The target is the copper chaperone PCu(A)C from an Acidimicrobiia bacterium, or possibly one domain of it.

Target sequence: MKRYLLLTIAIVAAACSGGDALSLEDPWARPSPTGATTAAFFMTIDNPTDTDETLVSAATDACRVTELHLSAMVDGVMSMQRQENGIPVPASETVTLAPGGLHIMCIDRIADFAEGEELDITLEFVDANGDSHTEELTAVVEDR

Starting minibinder sequence: SDDYTIEAEYDEEKDTARVKVTGKKLRAGFFMIEDDDGDKIYFELDQKKDDDDEDGEVDVAIR

Here is the predicted structure of the unmutated complex.
């Protein structure tokens, strides 16, 4: 007589999937020749969130100074335009930093930027709420 | 070696410079010149890779 009650505890694991954070993909740098004082970093920044982000700065021991720049060609004239207000990465958008476009400029390079070298870089983002956060990545130097 | 040279021909009417970078390994990359006032002007040379015995040339805004 007497049944016993099986208490089934349903544990619902709420998993927030990868759509909740910036994705920094394929970070790389082009090799620098001996004697050149400049270099650049490139990557793809994917913002799958509903919140606008802005890349506001970068830092690395590989460079004395870093700046955010756009290479622009207008009527056959090149100009390199500093992005003083950062690089927007709007909600649900992907922004590509690539040769001929947006990039992280390395001024007075410290590292050799030799092919195969791995260089650590820290990026600072500010979201639409004014909250800042940093992302760390390792760029590989490749002759692409 | 990996040496390169930069030559610039200034066009004051257009506020541009024609910049030529010579060096076989320097077909693409990021470079700097200084004007007479000591201001640094950065530019990118992003040439096609099929013709690798040429110098790189670009017109650069001076400003």
């Amino acid at each position: 007589m007497k049944r016993y009650l099986l208490l089934t505890i349903a544990i619902v694991a709420a998993a927030c999937s990868g759509g909740d954070a910036l994705s920094l993909e394929d970070p790389w740098a082009r090799p620098s020749p001996t004697g050149a004082t400049t270099a650049a970093f490139f990557m793809t920044i994917d913002n799958p969130t509903d919140t606008d982000e802005t890349l506001v700065s970068a830092a690395t021991d590989a460079c004395r100074v870093t700046e955010l720049h756009l290479s622009a060609m207008v009527d056959g004239v090149m100009s390199m335009q500093r992005q003083e207000n950062g690089i927007p990465v709007p909600a649900s958008e992907t922004v590509t930093l690539a040769p001929g476009g947006l990039h992280i400029m390395c001024i007075d390079r410290i590292a050799d930027f030799a092919e195969g070298e791995e260089l650590d870089i820290t990026l600072e983002f500010v979201d639409a709420n004014g909250d800042s956060h940093t992302e760390e990545l390792t760029a590989v130097v490749e002759d692409r | 070696s990996d040496d390169y040279t930069i030559e610039a021909e200034y066009d004051e009417e257009k506020d541009t410079a024609r910049v030529k970078v010579t060096g076989k390994k320097l077909r693409a990359g990021f470079f700097m010149i200084e004007d007479d006032d000591g201001d640094k002007i950065y530019f990118e040379l992003d040439q096609k890779k099929d013709d690798d015995d040429e110098d790189g040339e670009v017109d650069v805004a001076i400003r």

Every structure and effect described here is a model's prediction, and none has been tested in the laboratory.

Where E44A is made, the binder's predicted affinity is preserved. In the starting design, our first template, Glu44 on strand 4 hydrogen-bonds to the target's Ser71 and Gly100 backbone and rests against its Pro99. Alanine gives up all of this and only grazes target Met78 and Met80. New contacts elsewhere may compensate, including a backbone hydrogen bond from binder Arg27 to target Arg30. A neutral mutant like this leaves the template unchanged.

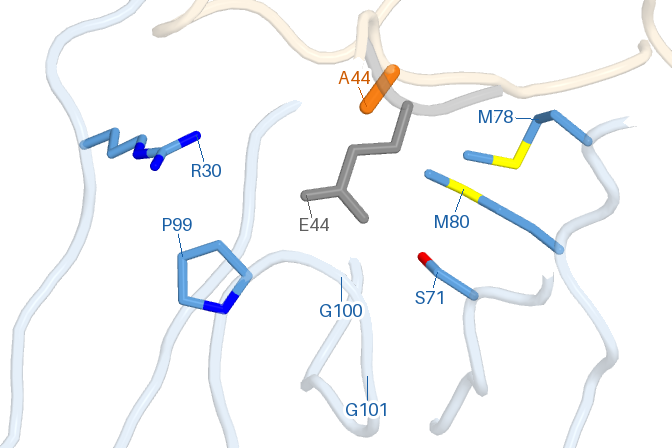
E44A near target Ser71, Pro99 and Gly100, with the old side chain in gray, the new one in orange and target residues in blue. The close-ups each come from a single predicted structure, whose polar contacts are dashed; the description keeps to bonds found in a majority of the models.

T16V, compared with the template, is predicted to preserve affinity for the target. Binder Thr16, on strand 2, lies against target Val77, and valine does the same. The two side chains have nearly the same shape, so the hydroxyl appears to matter little.

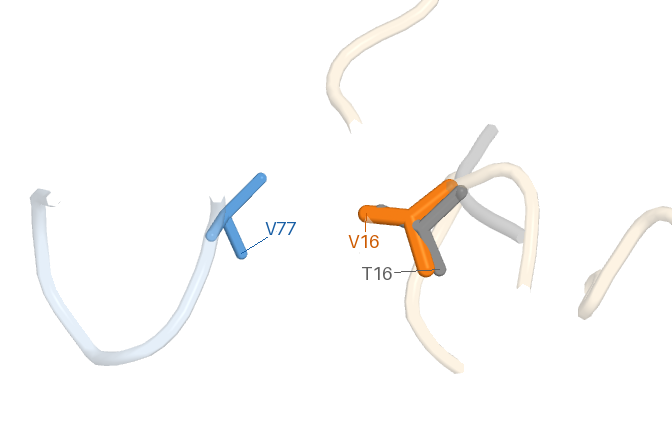
T16V beside target Val77.

Predicted affinity after M32H/F43W/D59W stands below that of the template. Binder Met32 on strand 3 only brushes target Thr37, and Phe43 on strand 4 only brushes target Met78 and Met80. Binder Asp59 on strand 5 touches target Val77 and pairs its backbone with that of Met78. The mutant cannot be placed reliably on the target. Two tryptophans add considerable bulk, but this result cannot tell us which mutation is responsible.

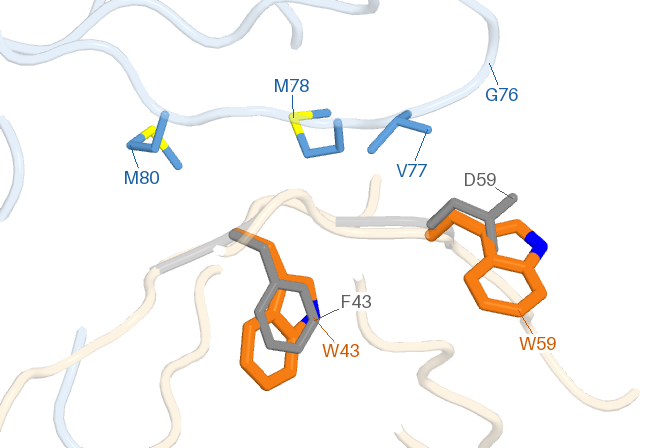
F43W and D59W with target Val77, Met78 and Met80.

The predicted binding outcome for D59A, with the template as the point of comparison, is a wash. Alanine keeps both the contact with target Val77 and the backbone hydrogen bond to Met78. Strands pair through main-chain atoms, which probably explains why the carboxylate is dispensable.

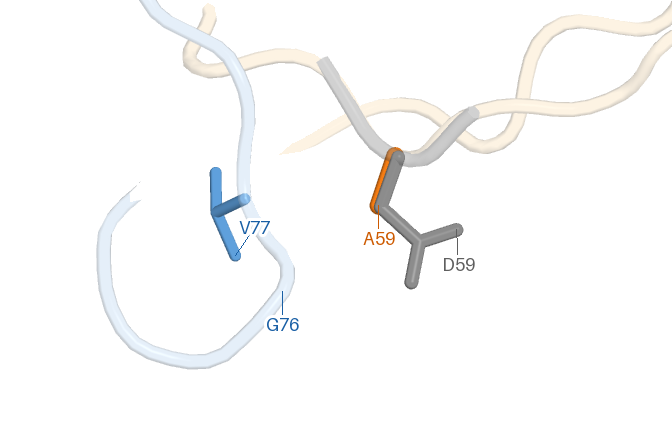
D59A next to target Gly76 and Val77.

With F31I, the binder's modelled affinity slips. Phe31, on binder strand 3, makes only glancing contact with target Thr38, yet the isoleucine mutant has no dependable bound pose. So small a contact does not explain the loss. The aromatic ring may instead support the binder's own structure around this strand.

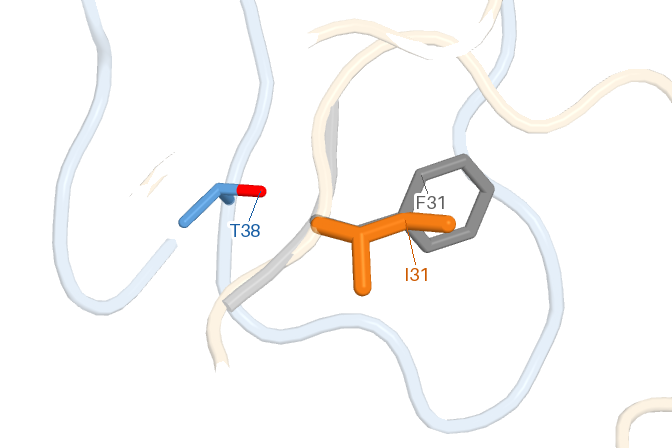
F31I close to target Thr38.

D59W on its own is predicted to keep affinity at the template's level. Tryptophan retains the contact with target Val77 and the backbone bond to Met78, while hydrogen bonds appear from binder Tyr4 to the target's Gly35 backbone and from the binder's Phe31 backbone to target Thr38. Position 59 evidently has room for a large ring. The earlier triple mutant's loss therefore probably involves M32H, F43W or the combination.

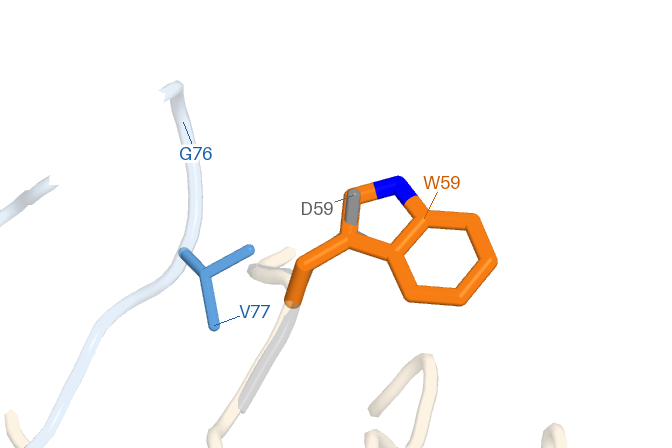
D59W alongside target Gly76 and Val77.

Computed affinity after E44R stands far below that of the template. The glutamate's hydrogen bonds to target Ser71 and Gly100 give way to a complex with no trustworthy pose. Since alanine is tolerated here, losing those bonds is unlikely to be the whole cause. More plausibly, the long, positive arginine fits poorly in this space or is repelled by the target's nearby Arg30.

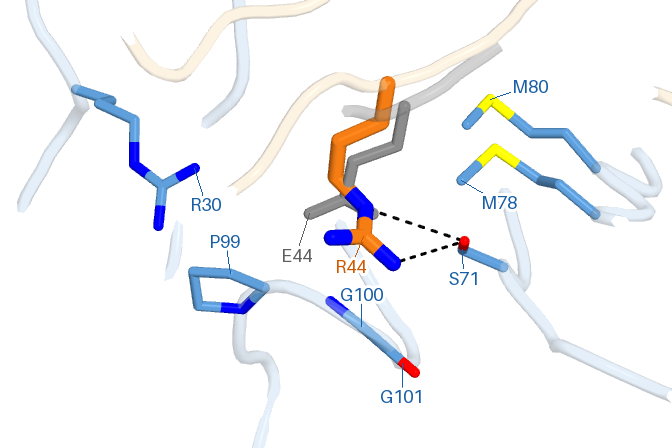
E44R among target Arg30, Ser71, Met80, Pro99 and Gly100.

For A61N, the expected binding outcome relative to the template is a draw. Binder Ala61, on strand 5, forms a backbone hydrogen bond with target Met78 and touches Ser79. Asparagine keeps the bond and loses the Ser79 contact, again suggesting that the main chain does much of this strand's work.

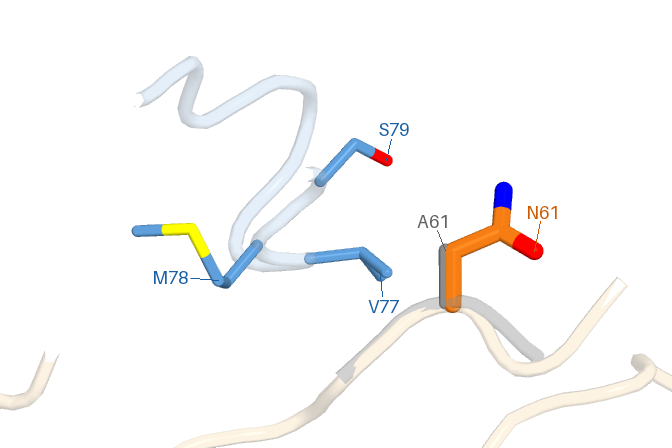
A61N by target Val77, Met78 and Ser79.

Where L26F is made, predicted affinity holds steady. Neither leucine nor phenylalanine in this binder loop makes a lasting contact with the target. A larger hydrophobic side chain has little to offer unless it finds a surface to cover.

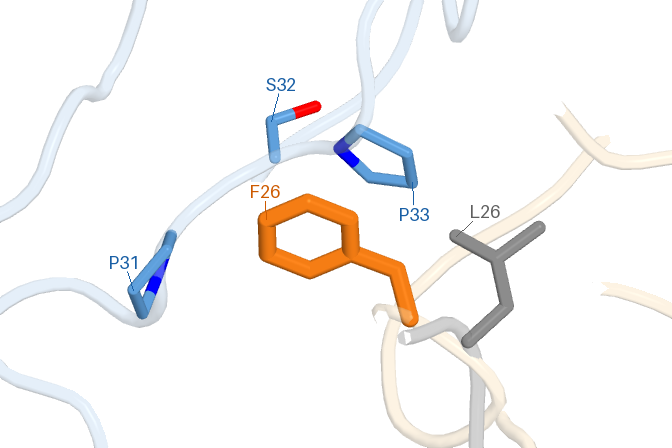
L26F with target Pro31, Ser32 and Pro33.

D2G, set against the template, is predicted to leave affinity unchanged. Asp2, in the binder's N-terminal loop, skims target Pro33 and Thr34, and glycine skims Thr34 and Gly35. Binder Tyr4 gains a hydrogen bond to the target's Gly35 backbone, and binder Lys49 forms a salt bridge with target Asp143. These additions bring no net benefit, so extra contacts in a model need not mean a better design.

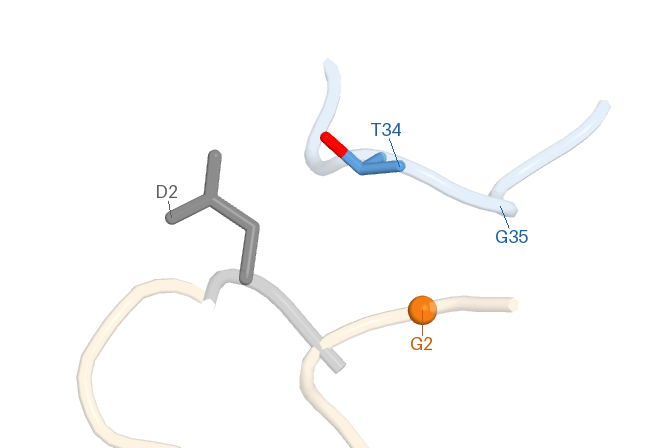
D2G near target Thr34 and Gly35, with the old binder laid onto the new pose.

Modelled affinity after F30V/F31Y/D46Q stands level with that of the template. Binder Phe30, on strand 3, covers a largely hydrophobic patch formed by target Ala40, Phe42, Met80, His103 and Met105. Valine reaches just Thr38, Met80 and Met105 but keeps the backbone hydrogen bond to Thr38. Binder Tyr31 lightly touches target Pro33 and Thr38, and the loop residue Gln46 loses the aspartate's salt bridge to target Arg30.

Elsewhere, binder Glu44 leaves target Pro99, while binder Arg27 meets target Pro33 and binder Tyr42 meets target Met80. Gains may be offsetting losses, so no individual mutation can be called neutral. The tolerance of tyrosine is at least consistent with position 31 preferring a ring.

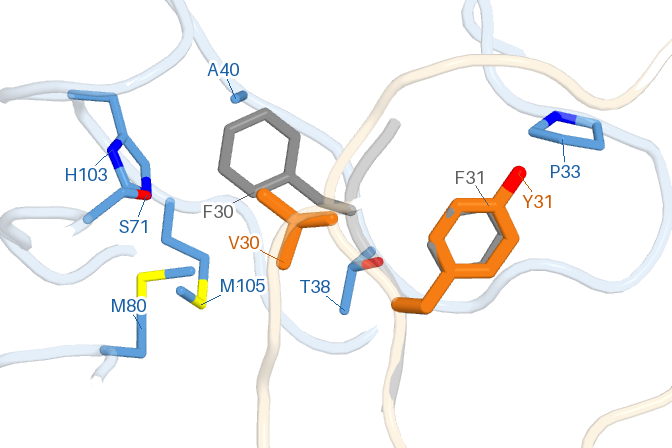
F30V and F31Y with target Pro33, Thr38, Ala40, Met80, His103 and Met105.

The predicted binding outcome for D59T, compared with the template, is a gain. Threonine keeps the backbone hydrogen bond to target Met78 and no longer rests on Val77, so the contacts do not explain the improvement. Beta-branched residues favor strand conformations, and threonine may steady this pairing in a way that aspartate, alanine and tryptophan do not. This mutant becomes the template.

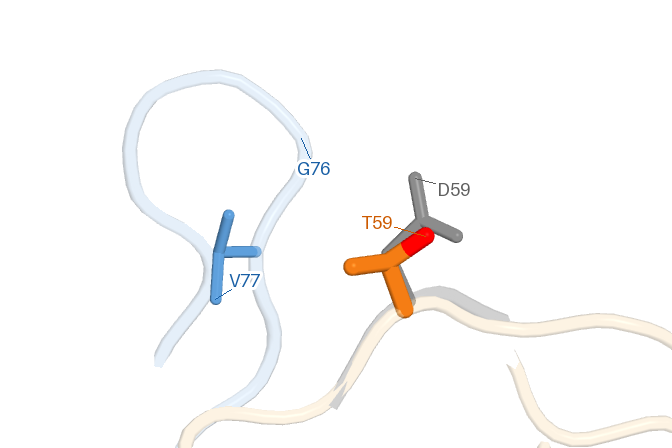
D59T beside target Gly76 and Val77.

Where M32E is made, the binder's predicted affinity climbs. In the current template, Met32 on strand 3 has no stable contact with the target, whereas glutamate hydrogen-bonds to target Thr37. A carboxylate is a good partner for a threonine hydroxyl, and this added bond probably accounts for the gain. The template now carries M32E/D59T.

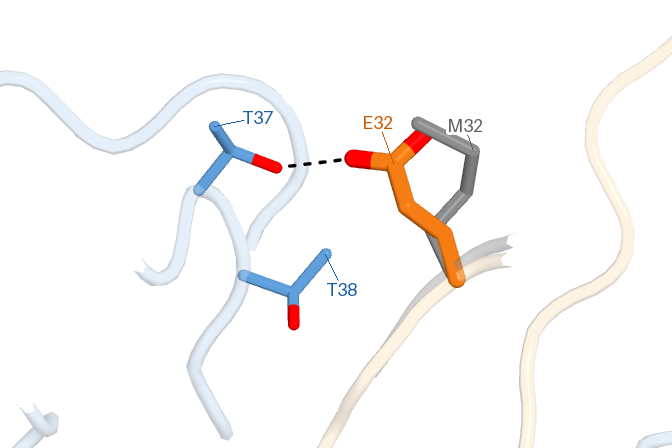
M32E next to target Thr37 and Thr38.

K25N is predicted to match the template's affinity for the target. This binder loop position forms no persistent target contact as either lysine or asparagine, so removing its positive charge seems to have little consequence for the interface.

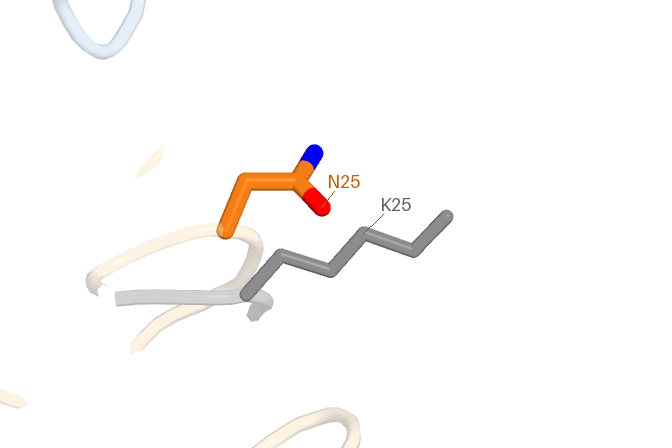
K25N, with no target residue close enough to be drawn.

Expected affinity after A28R stands even with that of the template. Binder Ala28, on strand 3, lies against target Arg30. Arginine keeps that contact but brings two positive charges close together, while binder Leu26 settles against target Pro33. Any benefit from packing may be cancelled by the repulsion. The template keeps its alanine.

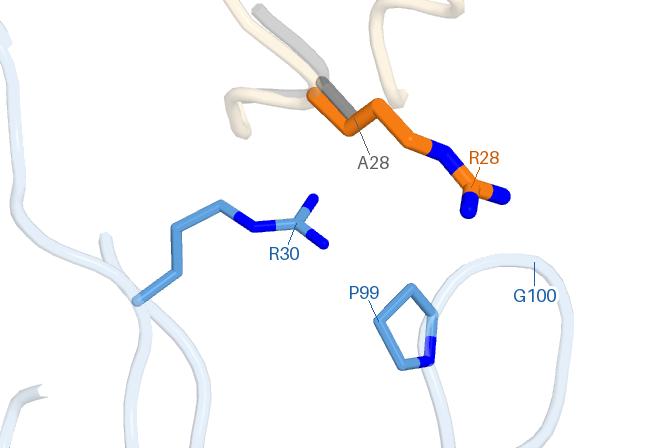
A28R near target Arg30, Pro99 and Gly100.

For T16I, the computed binding outcome against the template is a wash. Isoleucine touches target Val77, just as threonine and valine do, but the contacts along binder strand 5 shift. Binder Val58 and Thr59 lose their hold on target Met78, while binder Ala61 and Arg63 meet target Val77 and the Arg63 backbone bonds to Met78. One arrangement seems to replace another of similar worth.

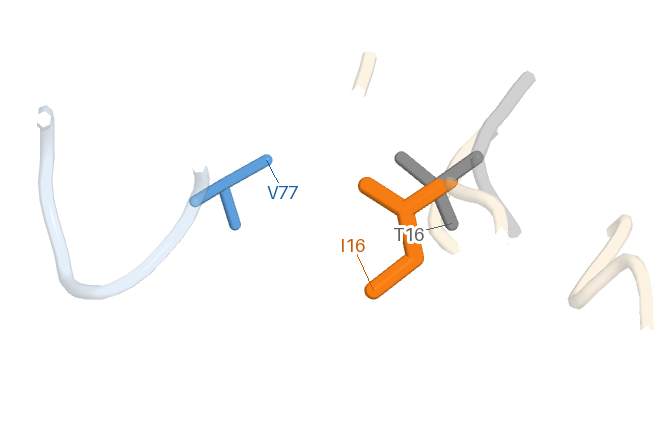
T16I against target Val77.

With Y4S, predicted affinity falls below the template's. Tyr4, on binder strand 1, lies against target Gly35 and Ala36 and hydrogen-bonds to the backbone of both. Serine merely brushes target Thr34, and the neighboring binder Asp3 loses its hydrogen bond and packing with that residue. New contacts from binder Leu26, Glu44 and Lys49 to target Pro33, Met78 and Asp143, respectively, do not make up the difference. Serine has a hydroxyl too, but apparently lacks the reach and flat surface that suit this target loop.

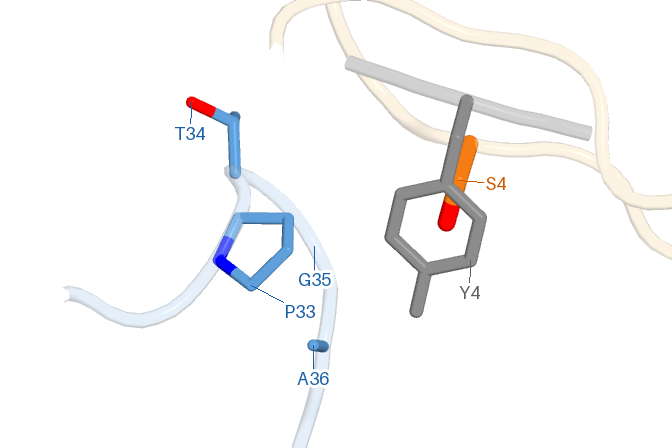
Y4S at the target loop of Pro33, Thr34, Gly35 and Ala36.

R27Y/A28R/G29N, compared with the template, is predicted to enhance affinity for the target. The binder's loop residue Arg27 forms a salt bridge with target Asp143 and a hydrogen bond to the Arg144 backbone, but also sits near the like-charged target Arg30. Tyrosine trades these for a backbone hydrogen bond to Arg30. On strand 3, binder Arg28 extends the alanine's contact with target Arg30 to Pro99. Binder Asn29, replacing a glycine with no steady contact, hydrogen-bonds to the target's Pro31 backbone and rests on Pro33.

Binder Asp3 and Lys25 also gain contact with target Pro33, and binder Tyr42 with target Met80. Because A28R alone is neutral, the improvement probably needs one or both of the other mutations, though their shares cannot be separated. All three are carried forward.

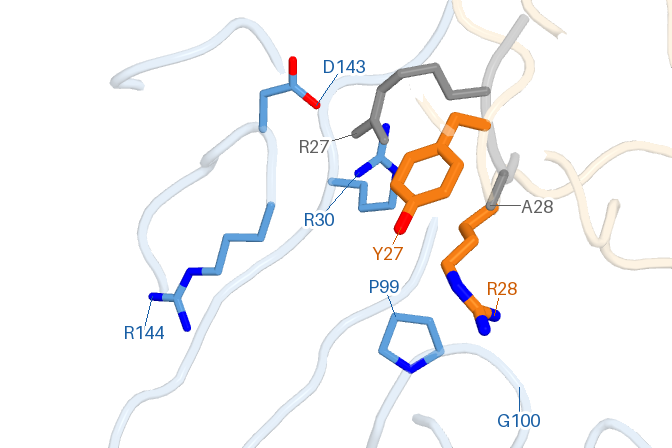
R27Y and A28R with target Arg30, Pro99, Asp143 and Arg144.

The best design overall is therefore R27Y/A28R/G29N/M32E/D59T. It is predicted to bind far better than the starting design, and its interface is modelled with confidence.

Final minibinder sequence: SDDYTIEAEYDEEKDTARVKVTGKKLYRNFFEIEDDDGDKIYFELDQKKDDDDEDGEVTVAIR

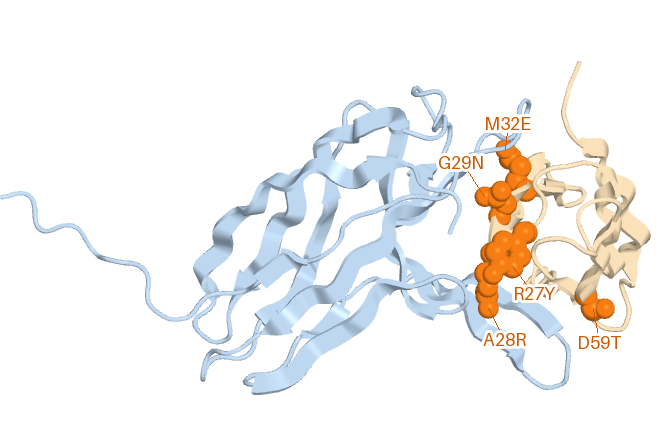
The whole final complex, with the target in pale blue, the binder in pale orange and side chains that differ from the start as orange spheres.

Against this target, the predictions favor a hydrophobic center bordered by hydrogen bonds. Binder Phe30 and Tyr42 cover the patch around target Met80 and Met105, although valine at position 30 is tolerated alongside other mutations. At one border, the backbones of binder residues 59 and 61 bond to target Met78. Threonine is the best residue tried at 59, and binder position 16 accepts threonine, valine or isoleucine against target Val77.

Along the target loop from Arg30 to Thr37, the models favor side chains that can both pack and reach polar groups. Binder Tyr4, supported by Asp3, holds the stretch from Pro33 to Ala36, and binder Glu32 supplies a hydrogen-bond acceptor for Thr37. Binder Tyr27, Arg28 and Asn29 are favored as a set against target Arg30, Pro31, Pro33 and Pro99.

The predictions argue against shrinking binder Tyr4 to serine, replacing the ring at position 31 with isoleucine, and combining M32H/F43W/D59W. Above all, they disfavor arginine at binder position 44, where glutamate or a small alanine suits the space beside target Ser71 and Gly100.